Editing an antibody against an EfeO-type cupredoxin-like protein

The target is an EfeO-type cupredoxin-like domain-containing protein from an Actinomycetota bacterium, possibly just one domain of it: MFFVATRATLNISSTAFDKSRIVIARNGVLTIRNADRKPYVLTIGATPLTVRAKSSASLRLPQKGTFSIVCAKWPSLVATVVVK

The starting binder is an antibody Fv, with a heavy and a light variable domain: VH: QVQLVQSGAEVKKPGSSVKVSCKASGGTFSDYTFGWVRQAPGQGLEWVGSVKAEDGETNYARKFQGRVTITADKSSNIAYMELTSLRFEDTAVYYCARNGPLPLGGFWVLIDNVFAVWGQGTTVTVSS VL: QSALTQPPSASGSPGQSVTISCTGTYNDIEYVMVVSWYQQHAGKVPKLMIFENSFRPSGVPDRFSGSKSGNTASLTVSGLQAEDEADYYCSSDEDNTGRLVFGGGTKLTVL

Computed backbone of the complex, before any changes:
Amino acid sequence: MFFVATRATLNISSTAFDKSRIVIARNGVLTIRNADRKPYVLTIGATPLTVRAKSSASLRLPQKGTFSIVCAKWPSLVATVVVK
Amino acid sequence: QVQLVQSGAEVKKPGSSVKVSCKASGGTFSDYTFGWVRQAPGQGLEWVGSVKAEDGETNYARKFQGRVTITADKSSNIAYMELTSLRFEDTAVYYCARNGPLPLGGFWVLIDNVFAVWGQGTTVTVSS
Amino acid sequence: QSALTQPPSASGSPGQSVTISCTGTYNDIEYVMVVSWYQQHAGKVPKLMIFENSFRPSGVPDRFSGSKSGNTASLTVSGLQAEDEADYYCSSDEDNTGRLVFGGGTKLTVL
């Protein structure tokens, strides 16, 4: 049996995520940390969220499912969050 | 219920230091970013700095760099702001504030420096 | 090098709509302005009214709305009521530095 993480971090540096796929428990907390000196307007599922330069944002994910994380301006920023 | 309760009013002389405390209740202290915002009499809001409770990472406004230390004590759930070399113009109400959580598109989010919860304020008066 | 400029005052009669602007100046071409709005009644602590340009915290009535076009953010108060008389502050990050800045504030008077 696998443990499903209740906390995970997705780092941005050099206009890239450090992971392409994250698996997290229902009601788990995903932290997106931006080490770059520019902001990223991300779309998570259908919802926009800006992660400001040199800043972070955390999300609590209450529903099971698969959610894309994309950035229209920077197509290299793509990842998937699977909430189990 | 989330609350931020700050230490009481201070009267200080120029050149001295003040340390203001902010006791947080509700939620998990280490999940949050705590900010300090001051307001001089009749003036607007001015951000002093912030600290991430998890790792102690700080960011300070340029004008306070070198005179301010902001800390978060996870064992007591207290955030602190210490301001040194006090001047008459440091007379203000000093608020502590905390981010989220806030509802966004089916998620709950914590966004650095978006202050959803505010303490009652601490009046610091610098007088000779 | 971000500065946030607000008009020092705004006014309207009950039932009207009032819009308060917040205009930033930026040196970084990649800067994206993301604004929060705070309300402060006289002698009270600030209250978050809008975050992420246009979203409301729980309990903030929908007659408060936010928008942004380019480097100008707007807070619109529709159906103006006497209790809306307060100071309003915008905030944003300082030109991608990770630091925060507040606008100078707008005193909203209900006539």

The site lies along the target's strands and neighboring loops. The antibody's heavy CDR3 loop makes backbone hydrogen bonds with target S58 and R60 and covers a largely nonpolar patch formed by I44, T47, L49, L59, L61 and F67. The light chain meets target K38, P39, T50, R52 and A53. Antibody residues are labeled heavy or light, and numbering runs sequentially along each chain instead of following an antibody scheme.

All structures and binding outcomes here come from a model, and none has been measured. Each step edits the best design so far and is compared with it.

The first step, heavy W108D in CDR3, leaves predicted binding about the same. The tryptophan lies against target R60, and their backbones share a hydrogen bond. Aspartate keeps both contacts and adds a salt bridge to the arginine. Charge pairs at a protein surface compete with water, which may be why this one brings no clear gain.

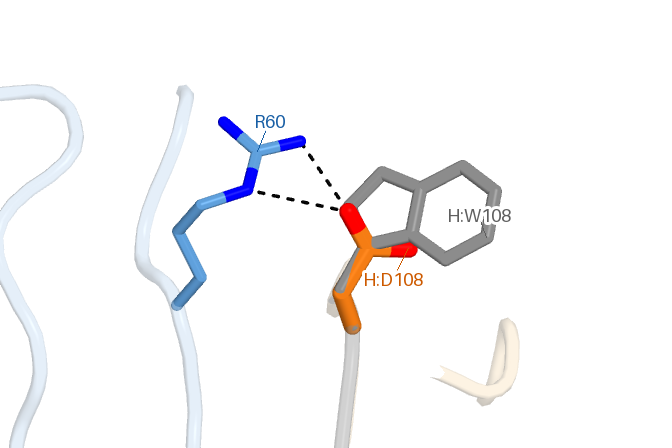
Heavy W108D beside target R60, with the old side chain in gray, the new one in orange and target residues in blue. Here and below, any dashes link polar atoms that lie close in one sampled model; the discussion ignores those that don't recur across predictions.

Heavy W108Q, at the same position, is neither favored nor disfavored by the calculation. Glutamine gives up the side-chain contact with target R60 but retains the backbone hydrogen bond. That bond is common to tryptophan, aspartate and glutamine, suggesting that the main chain does the work here. The tryptophan stays.

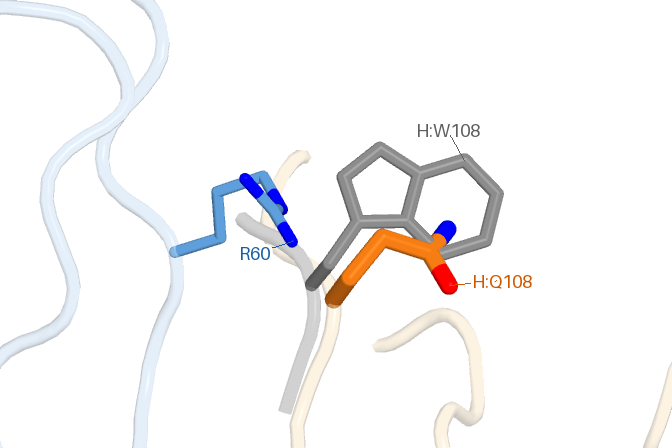
Heavy W108Q with target R60.

In heavy CDR1, D31G makes little difference to predicted binding. The aspartate forms a salt bridge with target R7, while glycine has no lasting contact with the target. The bridge appears dispensable, but removing it offers no advantage, so the edit is set aside.

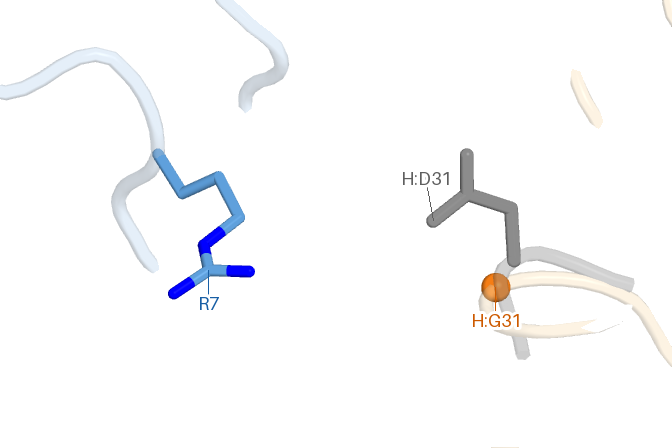
Heavy D31G with target R7.

Back in CDR3, heavy F107I is predicted to bind about as well as the starting design. The phenylalanine ring nestles among target I44, L59, L61 and F67, and isoleucine reaches only L61. Elsewhere, heavy D31 and D55 gain salt bridges to target R60 and R33. These might compensate, or the ring may contribute less than its reach suggests. The edit is not kept.

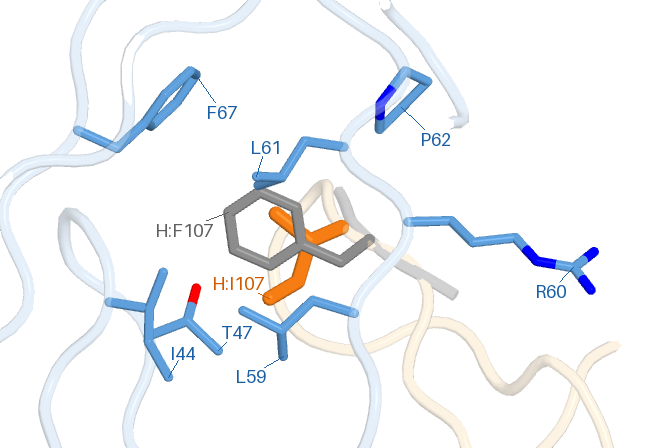
Heavy F107I with target I44, L59, L61, F67 and nearby residues.

Heavy I111F, further along the loop, is predicted to weaken binding. Isoleucine rests against target L49, and phenylalanine extends that contact to A57. However, heavy L104 loses touch with target L49, and heavy W108 loses its side-chain contact with target R60. A plausible reading is that the larger ring nudges its neighbors out of place, so isoleucine remains.

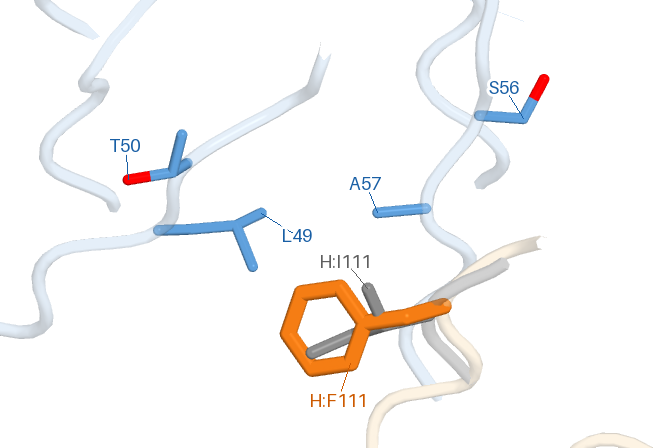
Heavy I111F with target L49, T50, S56 and A57.

The next step is light T97F, in that chain's CDR3, and predicted binding holds level. Threonine has no consistent contact with the target, whereas phenylalanine leans against target R37. Aromatic rings can pair well with arginine, but light V34 also loses a backbone hydrogen bond to target R52. With no net benefit, the edit is dropped.

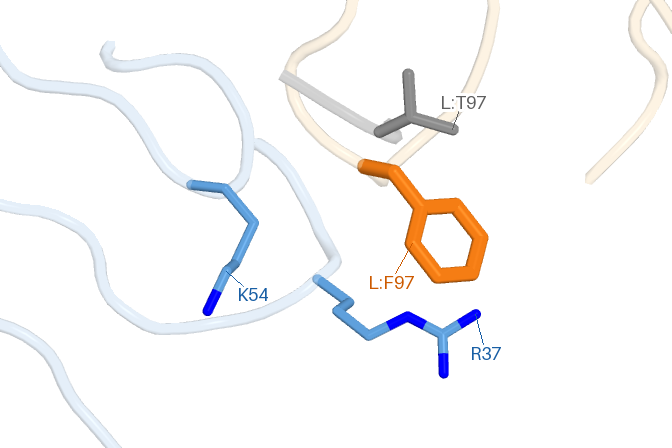
Light T97F with target R37 and K54.

The calculation is similarly indifferent to heavy G106Q. This CDR3 glycine only grazes target P62, and glutamine supplies a side chain that reaches target F67. Next door, heavy G105 loses its backbone hydrogen bond to target T47, so one contact may simply be traded for another. The starting sequence is still the best design so far.

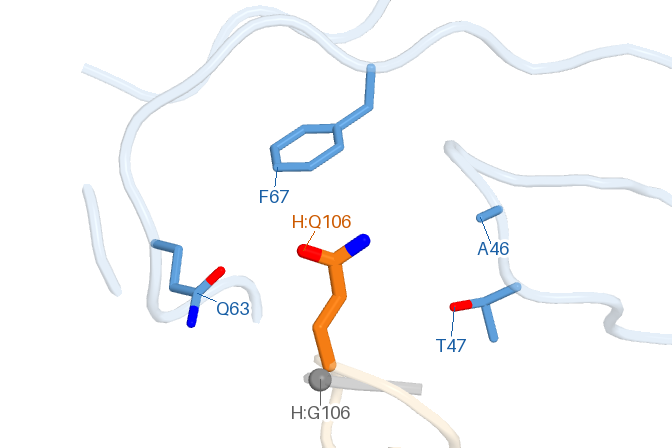
Heavy G106Q with target A46, T47, Q63 and F67.

Heavy D112Q and light D93T, made together in the two CDR3 loops, are predicted to strengthen binding. Glutamine preserves the aspartate's hydrogen bonds to target S55 and S56 and fits more closely against S55. Threonine lies against target R52, as the light-chain aspartate did. Nearby, light E52 exchanges a hydrogen bond to the backbone of target T50 for a salt bridge with target R52.

Both edits remove a negative charge, which could make the interface easier to shield from water, but this step cannot divide the credit between them. Both are carried forward.

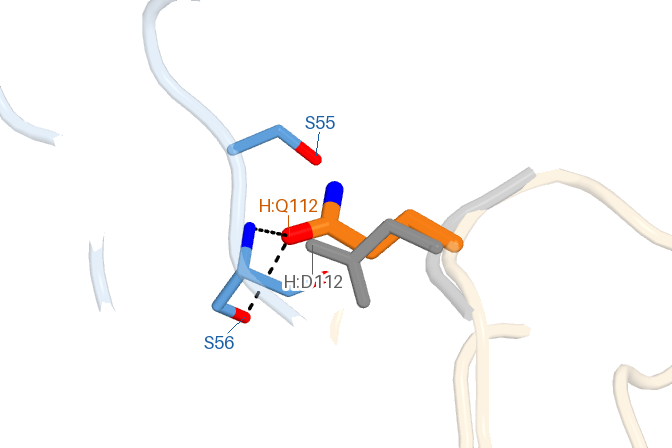
Heavy D112Q with target S55 and S56.

Heavy Q112P follows, and it is favored by the calculation. Proline gives up the glutamine's hydrogen bonds to target S55 and S56 and simply rests against S56. Its ring restricts the backbone, so it may hold the loop in a shape that suits the target. A potentially repulsive approach between heavy K52 and target R33 also disappears. The proline version becomes the best design so far.

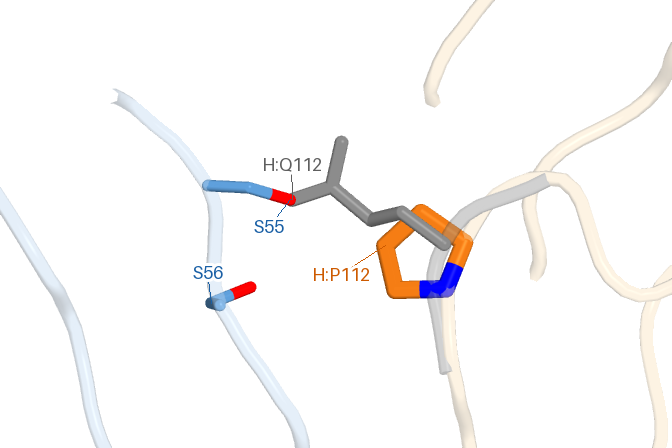
Heavy Q112P with target S55 and S56.

Light D95S, in CDR3, is predicted to diminish binding. The aspartate has no persistent contact with the target, and serine only brushes target R37 and A53, so direct contacts do not explain the loss. The negative charge may act at a distance on this basic region, which includes target R37, K38 and R52, or it may help shape its own loop. The aspartate is retained.

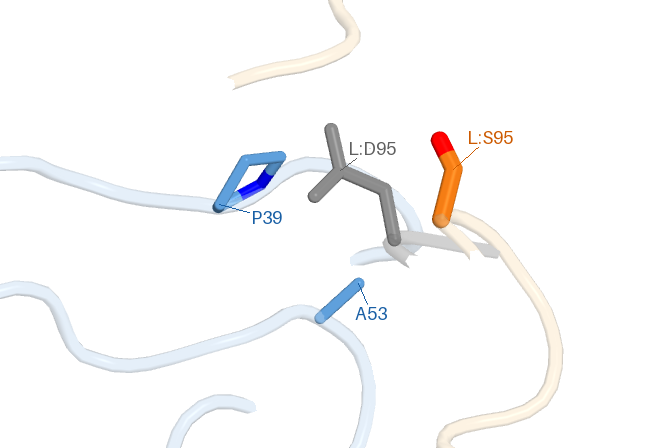
Light D95S with target P39 and A53.

Heavy P112D restores the starting residue at that position and is strongly disfavored by the calculation. Where proline only touches target S56, aspartate hydrogen bonds to both its backbone and its side chain. The like charges of heavy K52 and target R33 also draw close again.

Across these comparisons, proline fares better than either glutamine or aspartate, although both offer hydrogen bonds it lacks. Loop shape, and perhaps the cost of burying a charge, seem to matter more than those bonds. Proline stays.

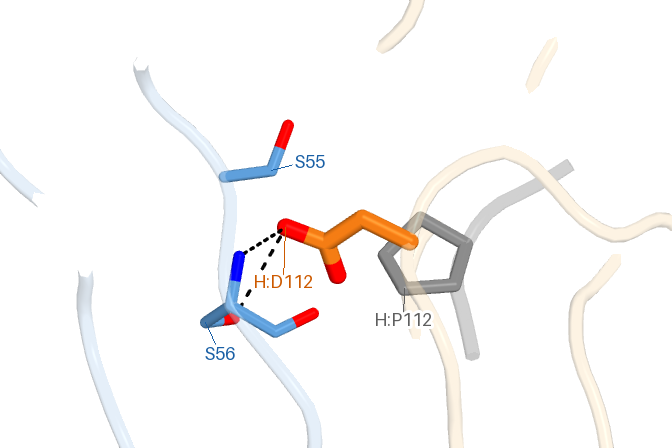
Heavy P112D with target S55 and S56.

Heavy L104D, in CDR3, is predicted to weaken binding sharply. Leucine lies across target T47 and L49. Aspartate stays against T47 and makes a backbone hydrogen bond there, but loses L49, and the salt bridge between light E52 and target R52 breaks. The likely problem is a carboxylate on a largely nonpolar patch, where it sheds water without finding an opposite charge. The edit is discarded.

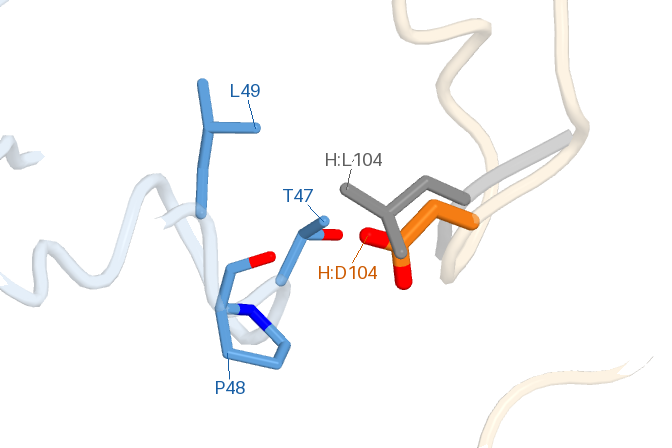
Heavy L104D with target T47, P48 and L49.

Earlier in the same loop, heavy P101W is predicted to boost binding. The proline makes no sustained contact with the target, while tryptophan spreads over target V29, S58, L59 and R60. Its broad ring suits the valine and the long arginine side chain, and the other contacts are undisturbed. The gain probably comes from covering this unused surface, and the edit joins the best design so far.

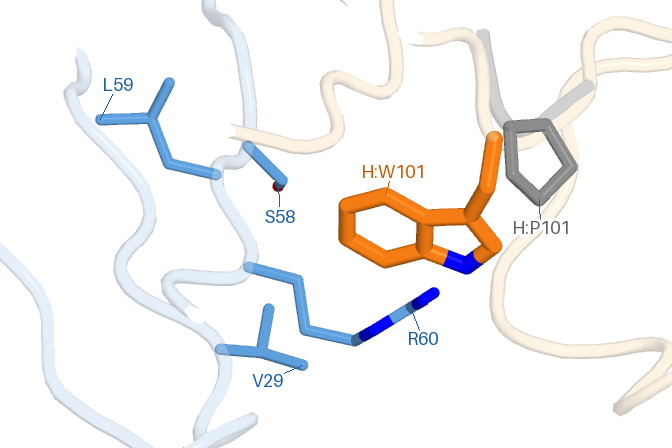
Heavy P101W with target V29, S58, L59 and R60.

Pairing heavy W101F with heavy L104A leaves predicted binding roughly unchanged. Phenylalanine keeps the tryptophan's contacts with target V29 and R60 but not with S58 and L59. Alanine loses the leucine's contact with target L49 and only skims T47.

The two effects cannot be separated, but the result hints that a smaller ring can serve at heavy 101. It also suggests that the trouble with heavy L104D lies more in the added charge than in the missing leucine. Neither edit is adopted.

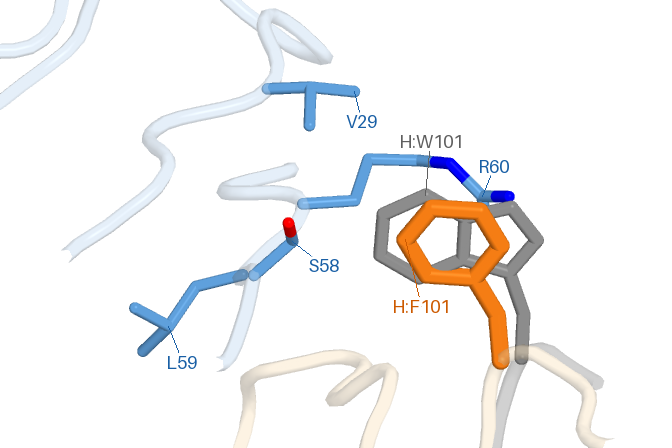
Heavy W101F with target V29, S58, L59 and R60.

Heavy L104F, on its own, brings no clear change in predicted binding. Phenylalanine covers target T47 and L49, as leucine does, and also reaches P48. The position appears to accept nonpolar side chains of different sizes without rewarding extra bulk, so leucine remains.

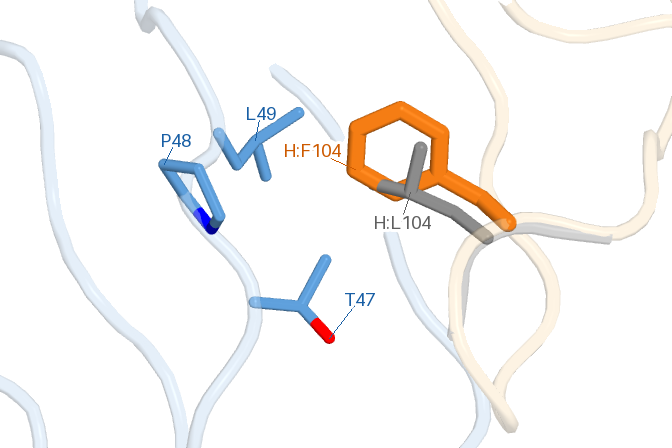
Heavy L104F with target T47, P48 and L49.

With heavy F107V, the calculation again shows no preference. In this design the phenylalanine touches target I44, T47, L61 and F67, and valine keeps only L61. That echoes the isoleucine result and suggests that a modest hydrophobic contact is enough here. The best design so far keeps its phenylalanine.

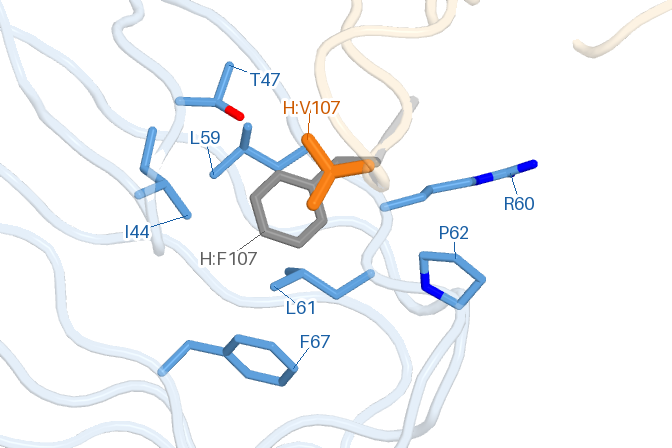
Heavy F107V with target I44, T47, L61, F67 and nearby residues.

Light V34T, in CDR1, is predicted to neither strengthen nor weaken binding. Valine sits against target T50 and R52. Threonine has a similar shape, and it adds a hydrogen bond to T50 and a backbone hydrogen bond to R52. Meanwhile, light E52 loses its salt bridge to target R52 and bonds to the backbone of target T50. These polar exchanges may cancel out, and valine stays.

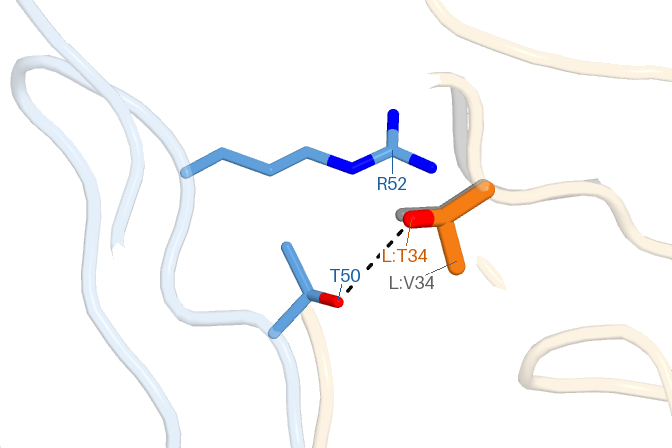
Light V34T with target T50 and R52.

Light T93D brings back the original aspartate, with predicted binding essentially unchanged. Threonine now makes only glancing contact with target R52, whereas aspartate settles against it and forms a salt bridge. Since the reversal costs nothing evident, the earlier paired gain probably owes more to heavy D112Q, although the surrounding design has changed since then. Threonine is kept.

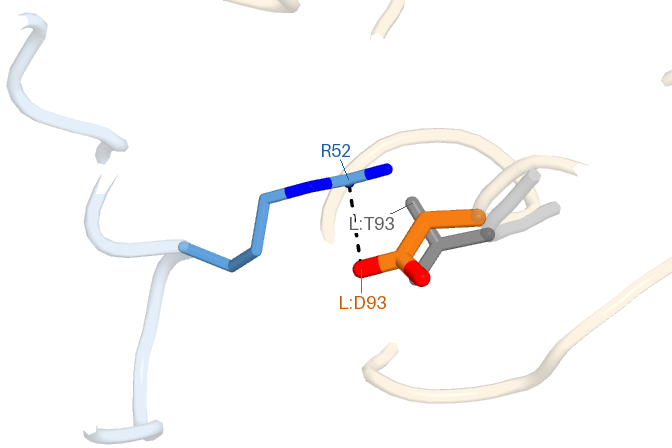
Light T93D with target R52.

The best design overall carries heavy P101W, heavy D112P (reached by way of glutamine) and light D93T. It is predicted to bind much more strongly than the starting antibody, and its interface is modeled with confidence.

Its sequence is: VH: QVQLVQSGAEVKKPGSSVKVSCKASGGTFSDYTFGWVRQAPGQGLEWVGSVKAEDGETNYARKFQGRVTITADKSSNIAYMELTSLRFEDTAVYYCARNGWLPLGGFWVLIPNVFAVWGQGTTVTVSS VL: QSALTQPPSASGSPGQSVTISCTGTYNDIEYVMVVSWYQQHAGKVPKLMIFENSFRPSGVPDRFSGSKSGNTASLTVSGLQAEDEADYYCSSTEDNTGRLVFGGGTKLTVL

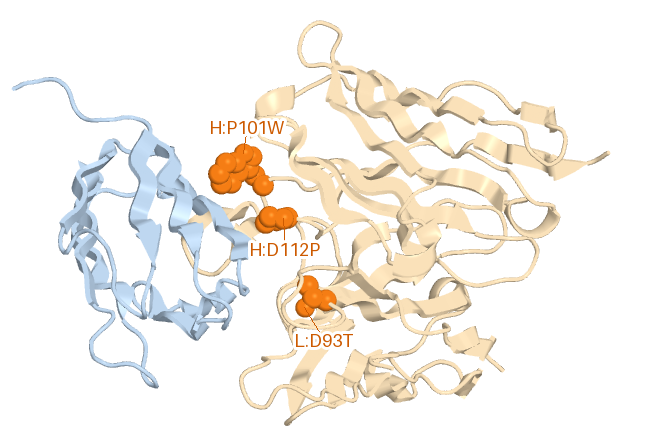
The whole final complex, with the target in pale blue, the binder in pale orange and the side chains that differ from the start as orange spheres.

For this target, the predictions favor a heavy CDR3 that pairs with a strand and covers the nonpolar surface around it. Heavy W108 and L110 make the backbone hydrogen bonds to target R60 and S58, heavy V109 meets target L59, and the side chain at heavy 108 can vary. The clearest gains come from a large aromatic residue at heavy 101, over target V29 and R60, and from proline at heavy 112, which seems to help through loop shape. Heavy 104, over target T47 and L49, and heavy 107, beside target L61, suit nonpolar side chains, with some freedom in size.

On the light chain, E30, V32, V34, E52 and N96 cover the target from R37 to V41 and from T50 to A53. The predictions favor keeping the aspartate at light 95 despite its lack of direct contact, and they accept either residue tried at light 34, 93 and 97.

They argue most strongly against aspartate at heavy 104 or 112, and also against enlarging heavy I111 to phenylalanine. Although the site is rich in arginine, added salt bridges and hydrogen bonds repeatedly bring no predicted gain, so covering unused nonpolar surface without crowding the loop looks like the more promising approach.